# Antibody Fv variants against an HMA domain-containing protein from Bacteroidota

Target, the HMA domain-containing protein (residues unprefixed): MKKNYELQGMSCAGCVNTVKNVLLQLPGIEDAEIHLHPQSALLTMSEPIDIGELQDQLNKVGNYMIKEVVFQYSKSKIR

Starting Fv (heavy chain H: and light chain L:, each numbered sequentially): VH: QVQLQQSGAELARPGASVKLSCKASGYTFTKYFMNWVKQRTGQGLEWIGEIYPGSGRAYYNEKFKGKATLTADKSSSTAYMQLSSLTSEDSAVYFCTRLPLSPGNPGLDLDYWGQGTLVTVSA VL: QAVVTQESALTTSPGETVTLTCRSSTGAVTDGHFANWVQEKPDHLFTGLIGGTNNRLPGVPARFSGSLIGDKAALTITGAQTEDEAIYFCALRVGTYQVFGGGTKLTVL

The predicted pose of the binder on its target:
Amino acid sequence: MKKNYELQGMSCAGCVNTVKNVLLQLPGIEDAEIHLHPQSALLTMSEPIDIGELQDQLNKVGNYMIKEVVFQYSKSKIR
Amino acid sequence: QVQLQQSGAELARPGASVKLSCKASGYTFTKYFMNWVKQRTGQGLEWIGEIYPGSGRAYYNEKFKGKATLTADKSSSTAYMQLSSLTSEDSAVYFCTRLPLSPGNPGLDLDYWGQGTLVTVSA
Amino acid sequence: QAVVTQESALTTSPGETVTLTCRSSTGAVTDGHFANWVQEKPDHLFTGLIGGTNNRLPGVPARFSGSLIGDKAALTITGAQTEDEAIYFCALRVGTYQVFGGGTKLTVL
């Protein structure tokens, strides 16, 4: 399944690769698309992953924040 | 400056539990993962798991699920590992060790190590 | 389940260059394994040396360097000294696991 997340704390293109690589270490994440504008992650997951686990993983590499996107964002992003 | 001070040796009987401690100083305890490692006599090192004290969430090597329980007390900057249902296979030296932060290069090594705690399980 | 393999023992002499290697059963070692090296001296004195394949930790002597050579991670000691006699462990991050090698006992004669 694909799920969209809001990210905060990325300041450069190097941050994109770091965040992508550390999230891909988690079992169950098959793909990660990390964007700067707006800061977001589209994760392809084989099973649901708790947001706290995603946050802990990011905490290994810096002060990045990850939040679930509320329903109104998903309707506009799908296009 | 960074120090990890582990609790003293444990002598236990089969079936008992022991709780080991690792007191951290010289850094912000809640910002670094704490890892636990097992070393049996004449054997290499085994990774048991890690805990992020900021969240209190622990992650385990599958081999040690049900055997080890990792916790952290933010107020005392102390990480704990409880070993349950002890057998002779649990006799080893146990270490806590810190995972450093490394923006742009995640997964840098376990930089600081505690002195180790000897656990002896005997009938 | 990954197995990490190191030479069991190596012997060198003061001033010589020696290279310790670290191999994974799952395939070639890459930067994505975040190879790290730890030194153990008598009475369980563990000291981190190298992380992220090649990053020397603060205070570690410049004679220690890390690299990838072929399909393996490597720790090179350029100009070995008698105090370098120790056991050296490598570890690889495979998924969320830290997987340790069996350790290499280095003798400096």
């Amino acid at each position: 399944m694909k799920k969209n997340y809001e990210l905060q704390g990325m300041s450069c293109a190097g941050c994109v690769n770091t965040v992508k690589n550390v999230l891909l270490q988690l079992p169950g994440i098959e793909d990660a698309e990390i964007h700067l504008h707006p800061q977001s992650a589209l994760l392809t997951m084989s099973e649901p992953i708790d947001i706290g686990e995603l946050q802990d993983q990011l905490n290994k590499v810096g002060n990045y924040m990850i939040k679930e996107v509320v329903f109104q964002y998903s309707k506009s992003k799908i296009r | 400056q960074v120090q990890l001070q582990q609790s003293g040796a444990e002598l236990a009987r089969p079936g008992a539990s022991v709780k080991l401690s690792c007191k951290a100083s010289g850094y912000t305890f809640t910002k670094y993962f704490m890892n636990w490692v097992k070393q049996r006599t004449g054997q290499g090192l085994e990774w048991i798991g890690e805990i992020y004290p900021g969240s209190g969430r622990a992650y385990y090597n599958e081999k040690f699920k049900g055997k080890a329980t990792l916790t952290a007390d933010k107020s005392s900057s102390t990480a704990y590992m409880q070993l349950s249902s002890l057998t002779s296979e649990d006799s080893a030296v146990y270490f806590c060790t810190r995972l450093p932060l490394s923006p742009g290069n995640p997964g840098l090594d376990l930089d600081y190590w505690g002195q180790g705690t000897l656990v002896t399980v005997s009938a | 389940q990954a197995v990490v393999t190191q030479e069991s023992a190596l012997t060198t002499s003061p001033g010589e260059t020696v290279t310790l290697t670290c191999r994974s059963s799952t395939g070639a070692v890459t930067d994505g394994h975040f190879a790290n090296w730890v030194q153990e001296k008598p009475d369980h004195l563990f000291t981190g040396l190298i992380g992220g394949t090649n990053n020397r930790l603060p205070g570690v002597p410049a004679r220690f360097s890390g690299s990838l050579i072929g399909d393996k991670a490597a720790l090179t000691i350029t100009g070995a000294q008698t105090e370098d006699e120790a056991i050296y462990f490598c570890a690889l991050r495979v998924g969320t696991y830290q997987v340790f090698g069996g350790g290499t006992k280095l003798t400096v004669l």

All structures and binding effects described here are computed predictions, and none is an experimental measurement.

## The heavy-chain loops

Step 1. Taken as a whole, the H:F33G/H:P106W variant is predicted to bind far less tightly than the starting design, which remains the current lead. H:F33 in CDR-H1 rests against the helical residues D56 and K60, and H:P106 in CDR-H3 against T18 and V61. The variant cannot be placed reliably on the target. Glycine may leave a gap and tryptophan may crowd its site, but the effects cannot be separated.

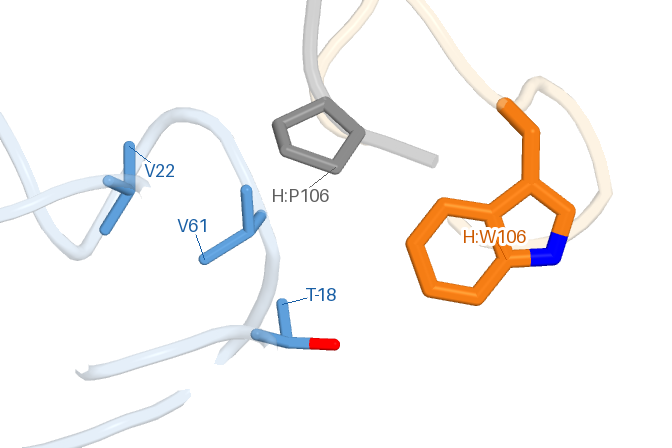
H:P106W near target T18, V22 and V61, with the old side chain gray, the new one orange and target residues blue. Here and below, any dashes link polar atoms that lie close in one sampled model; the description keeps to bonds found in a majority of the models.

Step 2. Against the target, the modelled H:P103G/H:P106G variant performs on par with the current lead, and it is not kept. H:G103 loses the proline's faint contact with V61, and H:G106 only grazes T18 and V61, while L:F34 gains packing against V22. Neither proline ring appears essential, although the new light-chain contact may offset a loss.

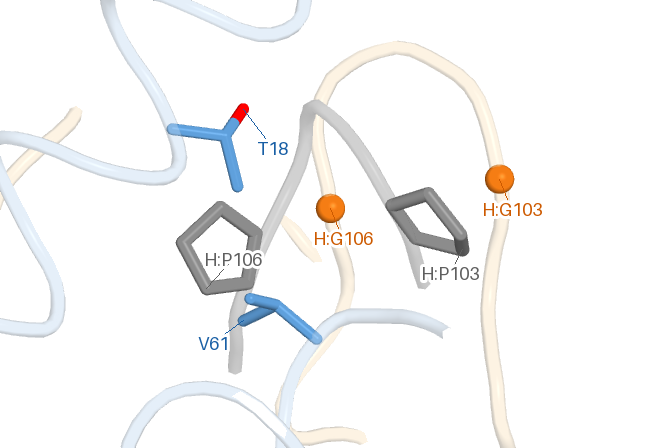
H:P103G and H:P106G with target T18 and V61.

Step 3. The combination of H:R57Y, H:Y59L and H:G104V seems to diminish predicted affinity sharply and is discarded. In the current lead, CDR-H2 faces an acidic patch: H:R57 forms salt bridges with D50 and D56, and H:Y59 lies against E53 and hydrogen-bonds to D56. H:G104 merely brushes T18. No dependable complex emerges for the variant. Losing the positive charge is a plausible cause, though the other changes may contribute.

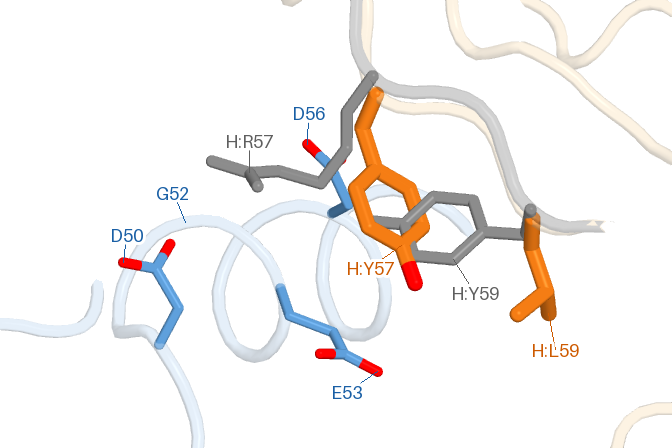
H:R57Y and H:Y59L with target D50, G52, E53 and D56.

Step 4. If the binder receives H:Y52K and H:L101M, it is expected to bind much less strongly, so the starting design stays. The H:Y52 ring covers D56 and N59, and H:L101 leans on K60. Both replacements are more flexible, and lysine lacks a flat packing surface. This may account for the loss, but the variant's binding position is too uncertain to tell.

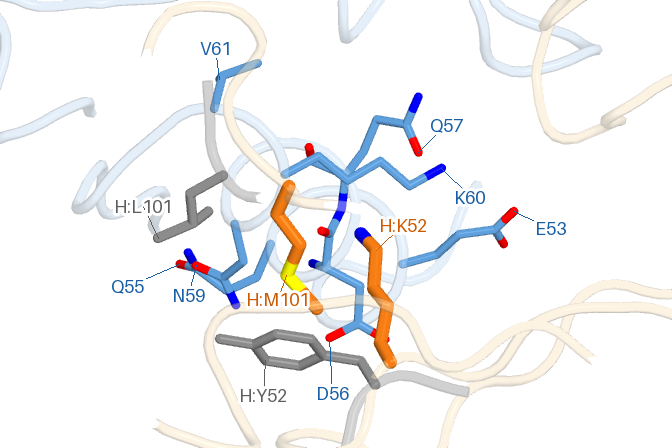
H:Y52K and H:L101M with target residues including D56, N59 and K60.

## CDR-L3 and the loops around K60

Step 5. A single change is made in CDR-L3: L:G95H. The predicted outcome for binding is an improvement, and the variant becomes the current lead. Histidine adds a polar ring where there was no side chain, yet it only skims Q25, as glycine does. The contacts do not explain the gain.

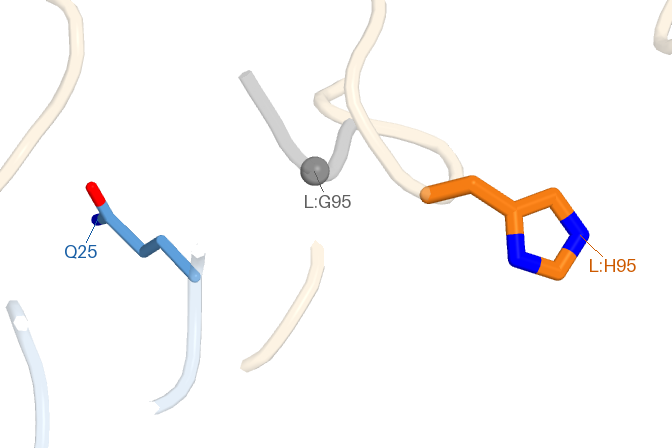
L:G95H beside target Q25.

Step 6. Taken together, H:S102G, H:P103R and L:H95G are predicted to loosen binding, and none is carried forward. The backbone hydrogen bond between H:S102 and K60 disappears, and H:R103 finds no stable partner where proline grazed T18 and V61. L:F34 gains contact with V22, and L:G95 stays at the fringe of Q25. Both the lost bond and the reversal of step 5 could contribute.

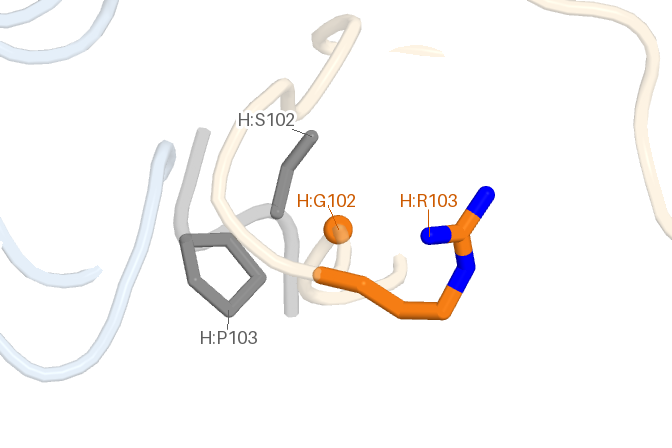
H:S102G and H:P103R, with no target residue near enough to be drawn.

Step 7. Against the target, the H:F33W/L:H95K variant is computed to perform better than the current lead, which it replaces. H:W33 preserves the packing against D56 and K60 and adds a hydrogen bond to the D56 backbone, as an indole NH can and a phenyl ring cannot. L:K95 settles against Q25 and hydrogen-bonds to the L24 backbone. Elsewhere, H:Y59 moves its hydrogen bond from D56 to E53, and H:L108 meets V61. Either new backbone bond could underlie the gain.

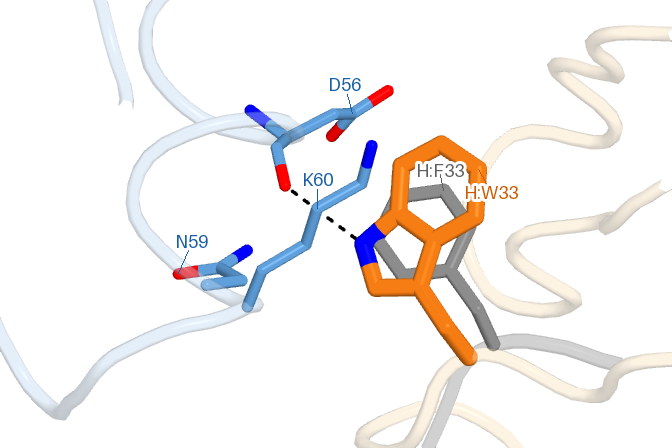
H:F33W with target D56, N59 and K60.

Step 8. Pairing H:R57W with H:L108Y seems to reduce modelled affinity greatly, and the pair is dropped. The current lead uses H:R57 to bridge to D50 and D56, and H:L108 to pack against K60 and V61. The variant has no credible docked arrangement. As in step 3, an uncharged aromatic replaces the arginine at the acidic patch, suggesting that charge matters there, although tyrosine may also fit poorly.

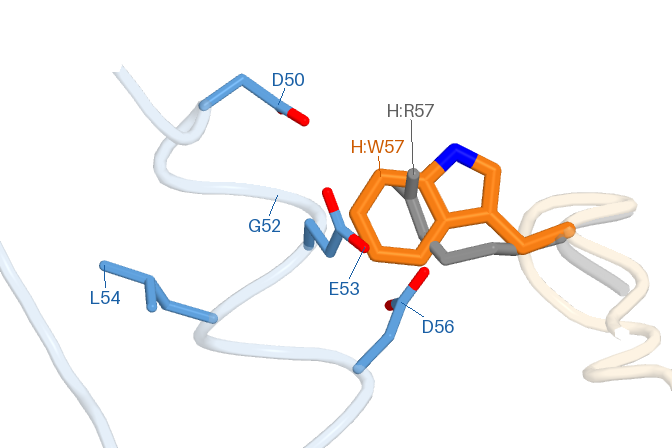
H:R57W with target D50, G52, E53, L54 and D56.

Step 9. With H:L101F, the binder is expected to bind about as strongly as before, and leucine is retained. In the current lead, H:L101 only lightly touches N59, K60, G62 and N63, whereas phenylalanine lies firmly against V61, G62 and N63. The site evidently accepts a larger hydrophobic group, but the closer packing brings no clear benefit.

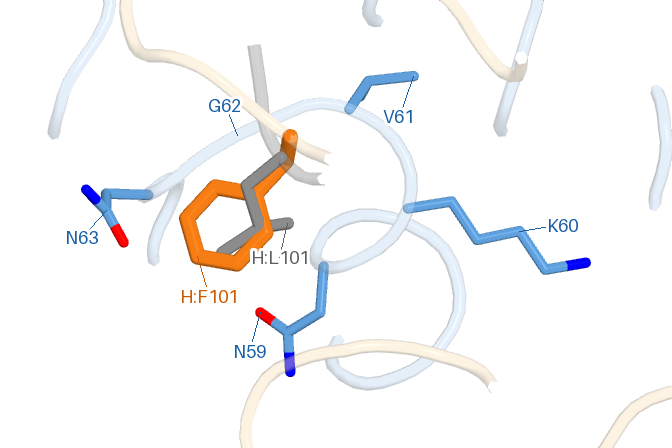
H:L101F beside the target stretch from N59 to N63.

## The light-chain loops and neighboring heavy-chain contacts

Step 10. Three changes are made: H:S102D, L:D31W and L:G32D. The predicted outcome is a steep decline in binding, and the current lead stands. The original residues make only glancing contacts: H:S102 with V61, L:D31 with N17 and N21, and L:G32 with N21 and Q25. The variant's placement is unresolved. Added bulk or partly buried carboxylates might be costly here, but the contacts do not establish a cause.

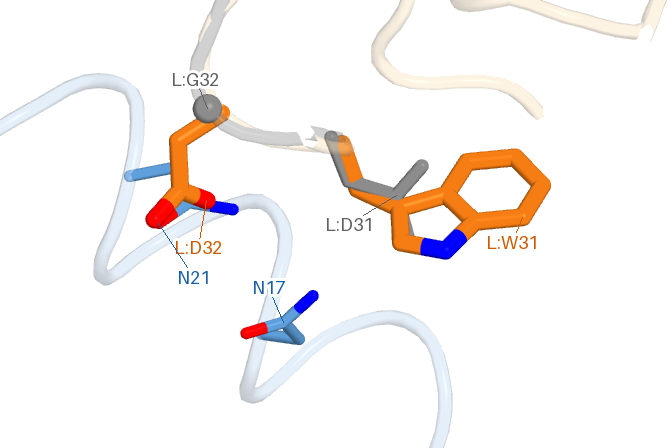
L:D31W and L:G32D with target N17 and N21.

Step 11. Taken as a pair, H:P100F and L:T96R are predicted to tighten binding, and both enter the current lead. L:T96 only brushes Q25, L26 and P27, whereas the longer arginine reaches E53 in a salt bridge and makes a backbone-to-backbone hydrogen bond with Q25. H:F100, like the proline, hardly contacts K60, and packing against V61 passes from H:L108 to H:L101. The new polar contacts offer an explanation, but neither change is tested alone.

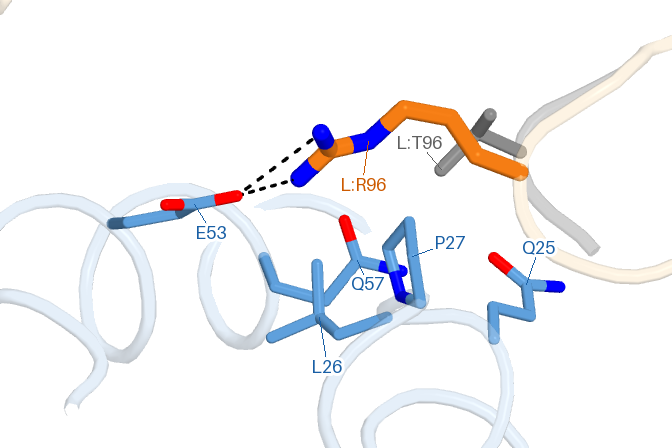
L:T96R with target Q25, L26, P27, E53 and Q57.

Step 12. Against the target, the modelled H:Y52L/H:L108F variant performs far worse than the current lead and is set aside. H:Y52 packs against D56 and N59 and hydrogen-bonds to N59, while leucine scarcely reaches either. H:F108 turns loose contacts with V22, Q25, K60 and V61 into close packing, and L:K95 loses a hydrogen bond that it makes to the L26 backbone in the current lead. As in step 4, removal of the tyrosine is a possible cause.

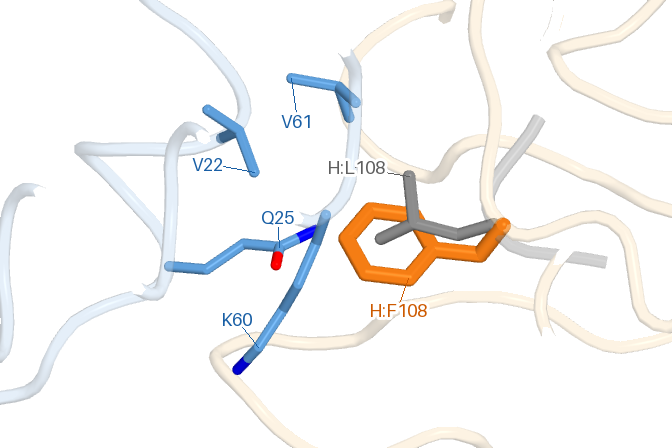
H:L108F with target V22, Q25, K60 and V61.

Step 13. L:R93A seems to leave predicted affinity intact and is not adopted. The arginine rests against Q25 but holds a positive charge close to K60. Alanine removes that charge, and Q25 now hydrogen-bonds to the backbones of L:A93, L:V94 and L:G32. Reduced repulsion and the new bonds may roughly balance the lost side-chain packing.

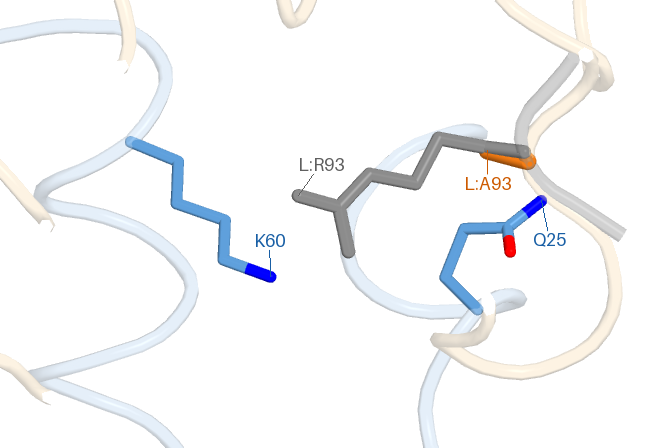
L:R93A with target Q25 and K60.

Step 14. If H:L108F and L:R96L are introduced, the binder is expected to hold the target about as strongly, so the current lead is unchanged. H:F108 again fits closely against V22, Q25, K60 and V61. L:L96 trades the E53 salt bridge and Q25 backbone bond for packing against Q25 and P27, while H:Y59 takes up a hydrogen bond to E53. Tolerance of H:F108 here points to H:Y52L as the likelier liability in step 12.

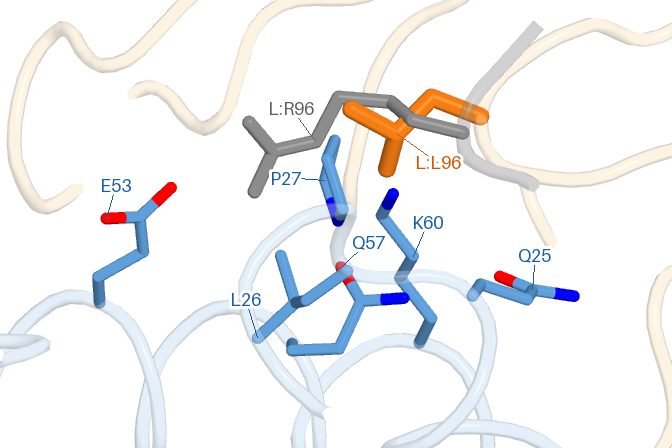
L:R96L with target Q25, L26, P27, E53, Q57 and K60.

Step 15. The changes are H:A58T, H:L108F and L:R96L. The computed outcome for binding is essentially no change, and the variant is not kept. H:F108 and L:L96 repeat their contacts from step 14. Neither H:A58 nor its threonine replacement engages the target consistently, which fits the lack of any added effect.

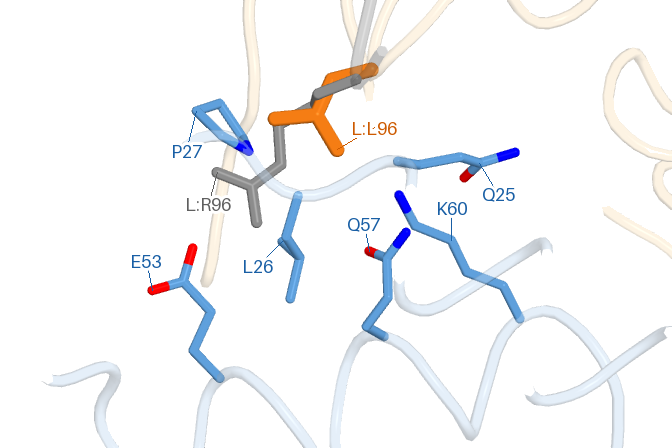
L:R96L with target residues including Q25, P27 and E53.

Step 16. Taken as a set, H:E50M, H:Y52V and L:G32R are predicted to weaken binding severely and are rejected. Methionine cannot reproduce the H:E50 salt bridge with K60, and valine lacks the ring and hydroxyl that H:Y52 presents to D56 and N59. Arginine adds bulk and charge where L:G32 just touches N21. Without a trustworthy model of the complex, any of these could be responsible.

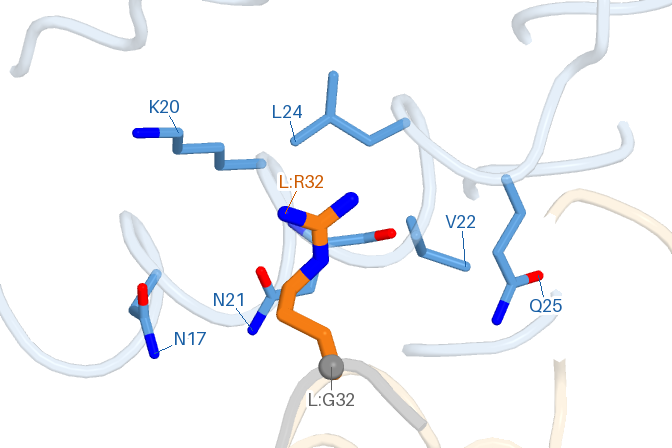
L:G32R with target N17, K20, N21, V22, L24 and Q25.

Step 17. Against the target, the H:D109N/L:G32A/L:R96L variant is predicted to perform better than the current lead and succeeds it. The L:A32 methyl group turns a marginal contact with N21 into packing. L:L96 again exchanges the arginine's polar bonds for contact with Q25 and P27, and H:Y59 hydrogen-bonds to E53. Neither H:D109 nor H:N109 contacts the target steadily. Since L:R96L accompanies no gain in steps 14 and 15, the alanine or an indirect effect of removing the aspartate's charge may be responsible, though neither is isolated.

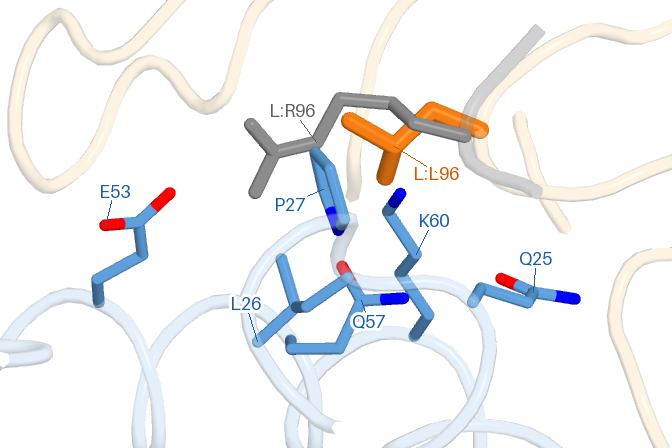
L:R96L near target Q25, P27, E53 and K60.

## The interface as a whole

The step 17 design is the best overall, with a confidently modelled interface and far better predicted binding than the start. It carries H:F33W, H:P100F, H:D109N, L:G32A, L:G95K and L:T96L.

Final Fv: VH: QVQLQQSGAELARPGASVKLSCKASGYTFTKYWMNWVKQRTGQGLEWIGEIYPGSGRAYYNEKFKGKATLTADKSSSTAYMQLSSLTSEDSAVYFCTRLFLSPGNPGLNLDYWGQGTLVTVSA VL: QAVVTQESALTTSPGETVTLTCRSSTGAVTDAHFANWVQEKPDHLFTGLIGGTNNRLPGVPARFSGSLIGDKAALTITGAQTEDEAIYFCALRVKLYQVFGGGTKLTVL

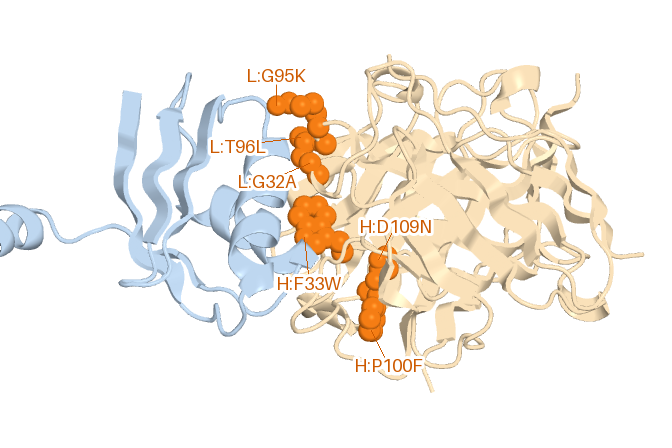
The final complex, with the target pale blue, the binder pale orange and side chains that differ from the start as orange spheres.

The predictions favor complementary charges and aromatic packing along the target helix bearing D56 and K60. H:R57 supplies a positive charge for D50 and D56, and H:E50 a negative one for K60. Aromatics able to hydrogen-bond suit this surface: H:W33 to the D56 backbone, H:Y52 to N59 and H:Y59 to E53. H:S55 adds a bond to D56, while the hydrophobic H:L99, H:L101 and H:L108 surround K60 and V61.

From N21 to P27, the predictions favor a small side chain at L:A32, an aromatic at L:F34 and a long hydrogen-bond donor at L:K95 that reaches the target backbone. Either arginine or leucine can serve at L:96. Individually, H:L101F and L:R93A are tolerated without clear gain.

The predictions argue against stripping the ring from H:33 or H:52, neutralizing H:E50 or H:R57, and placing a charged residue at L:32. Each warning rests on combined changes and is therefore an inference. Extra hydrophobic bulk at H:101 or H:108 adds contact in the phenylalanine variants, but none of them improves predicted binding.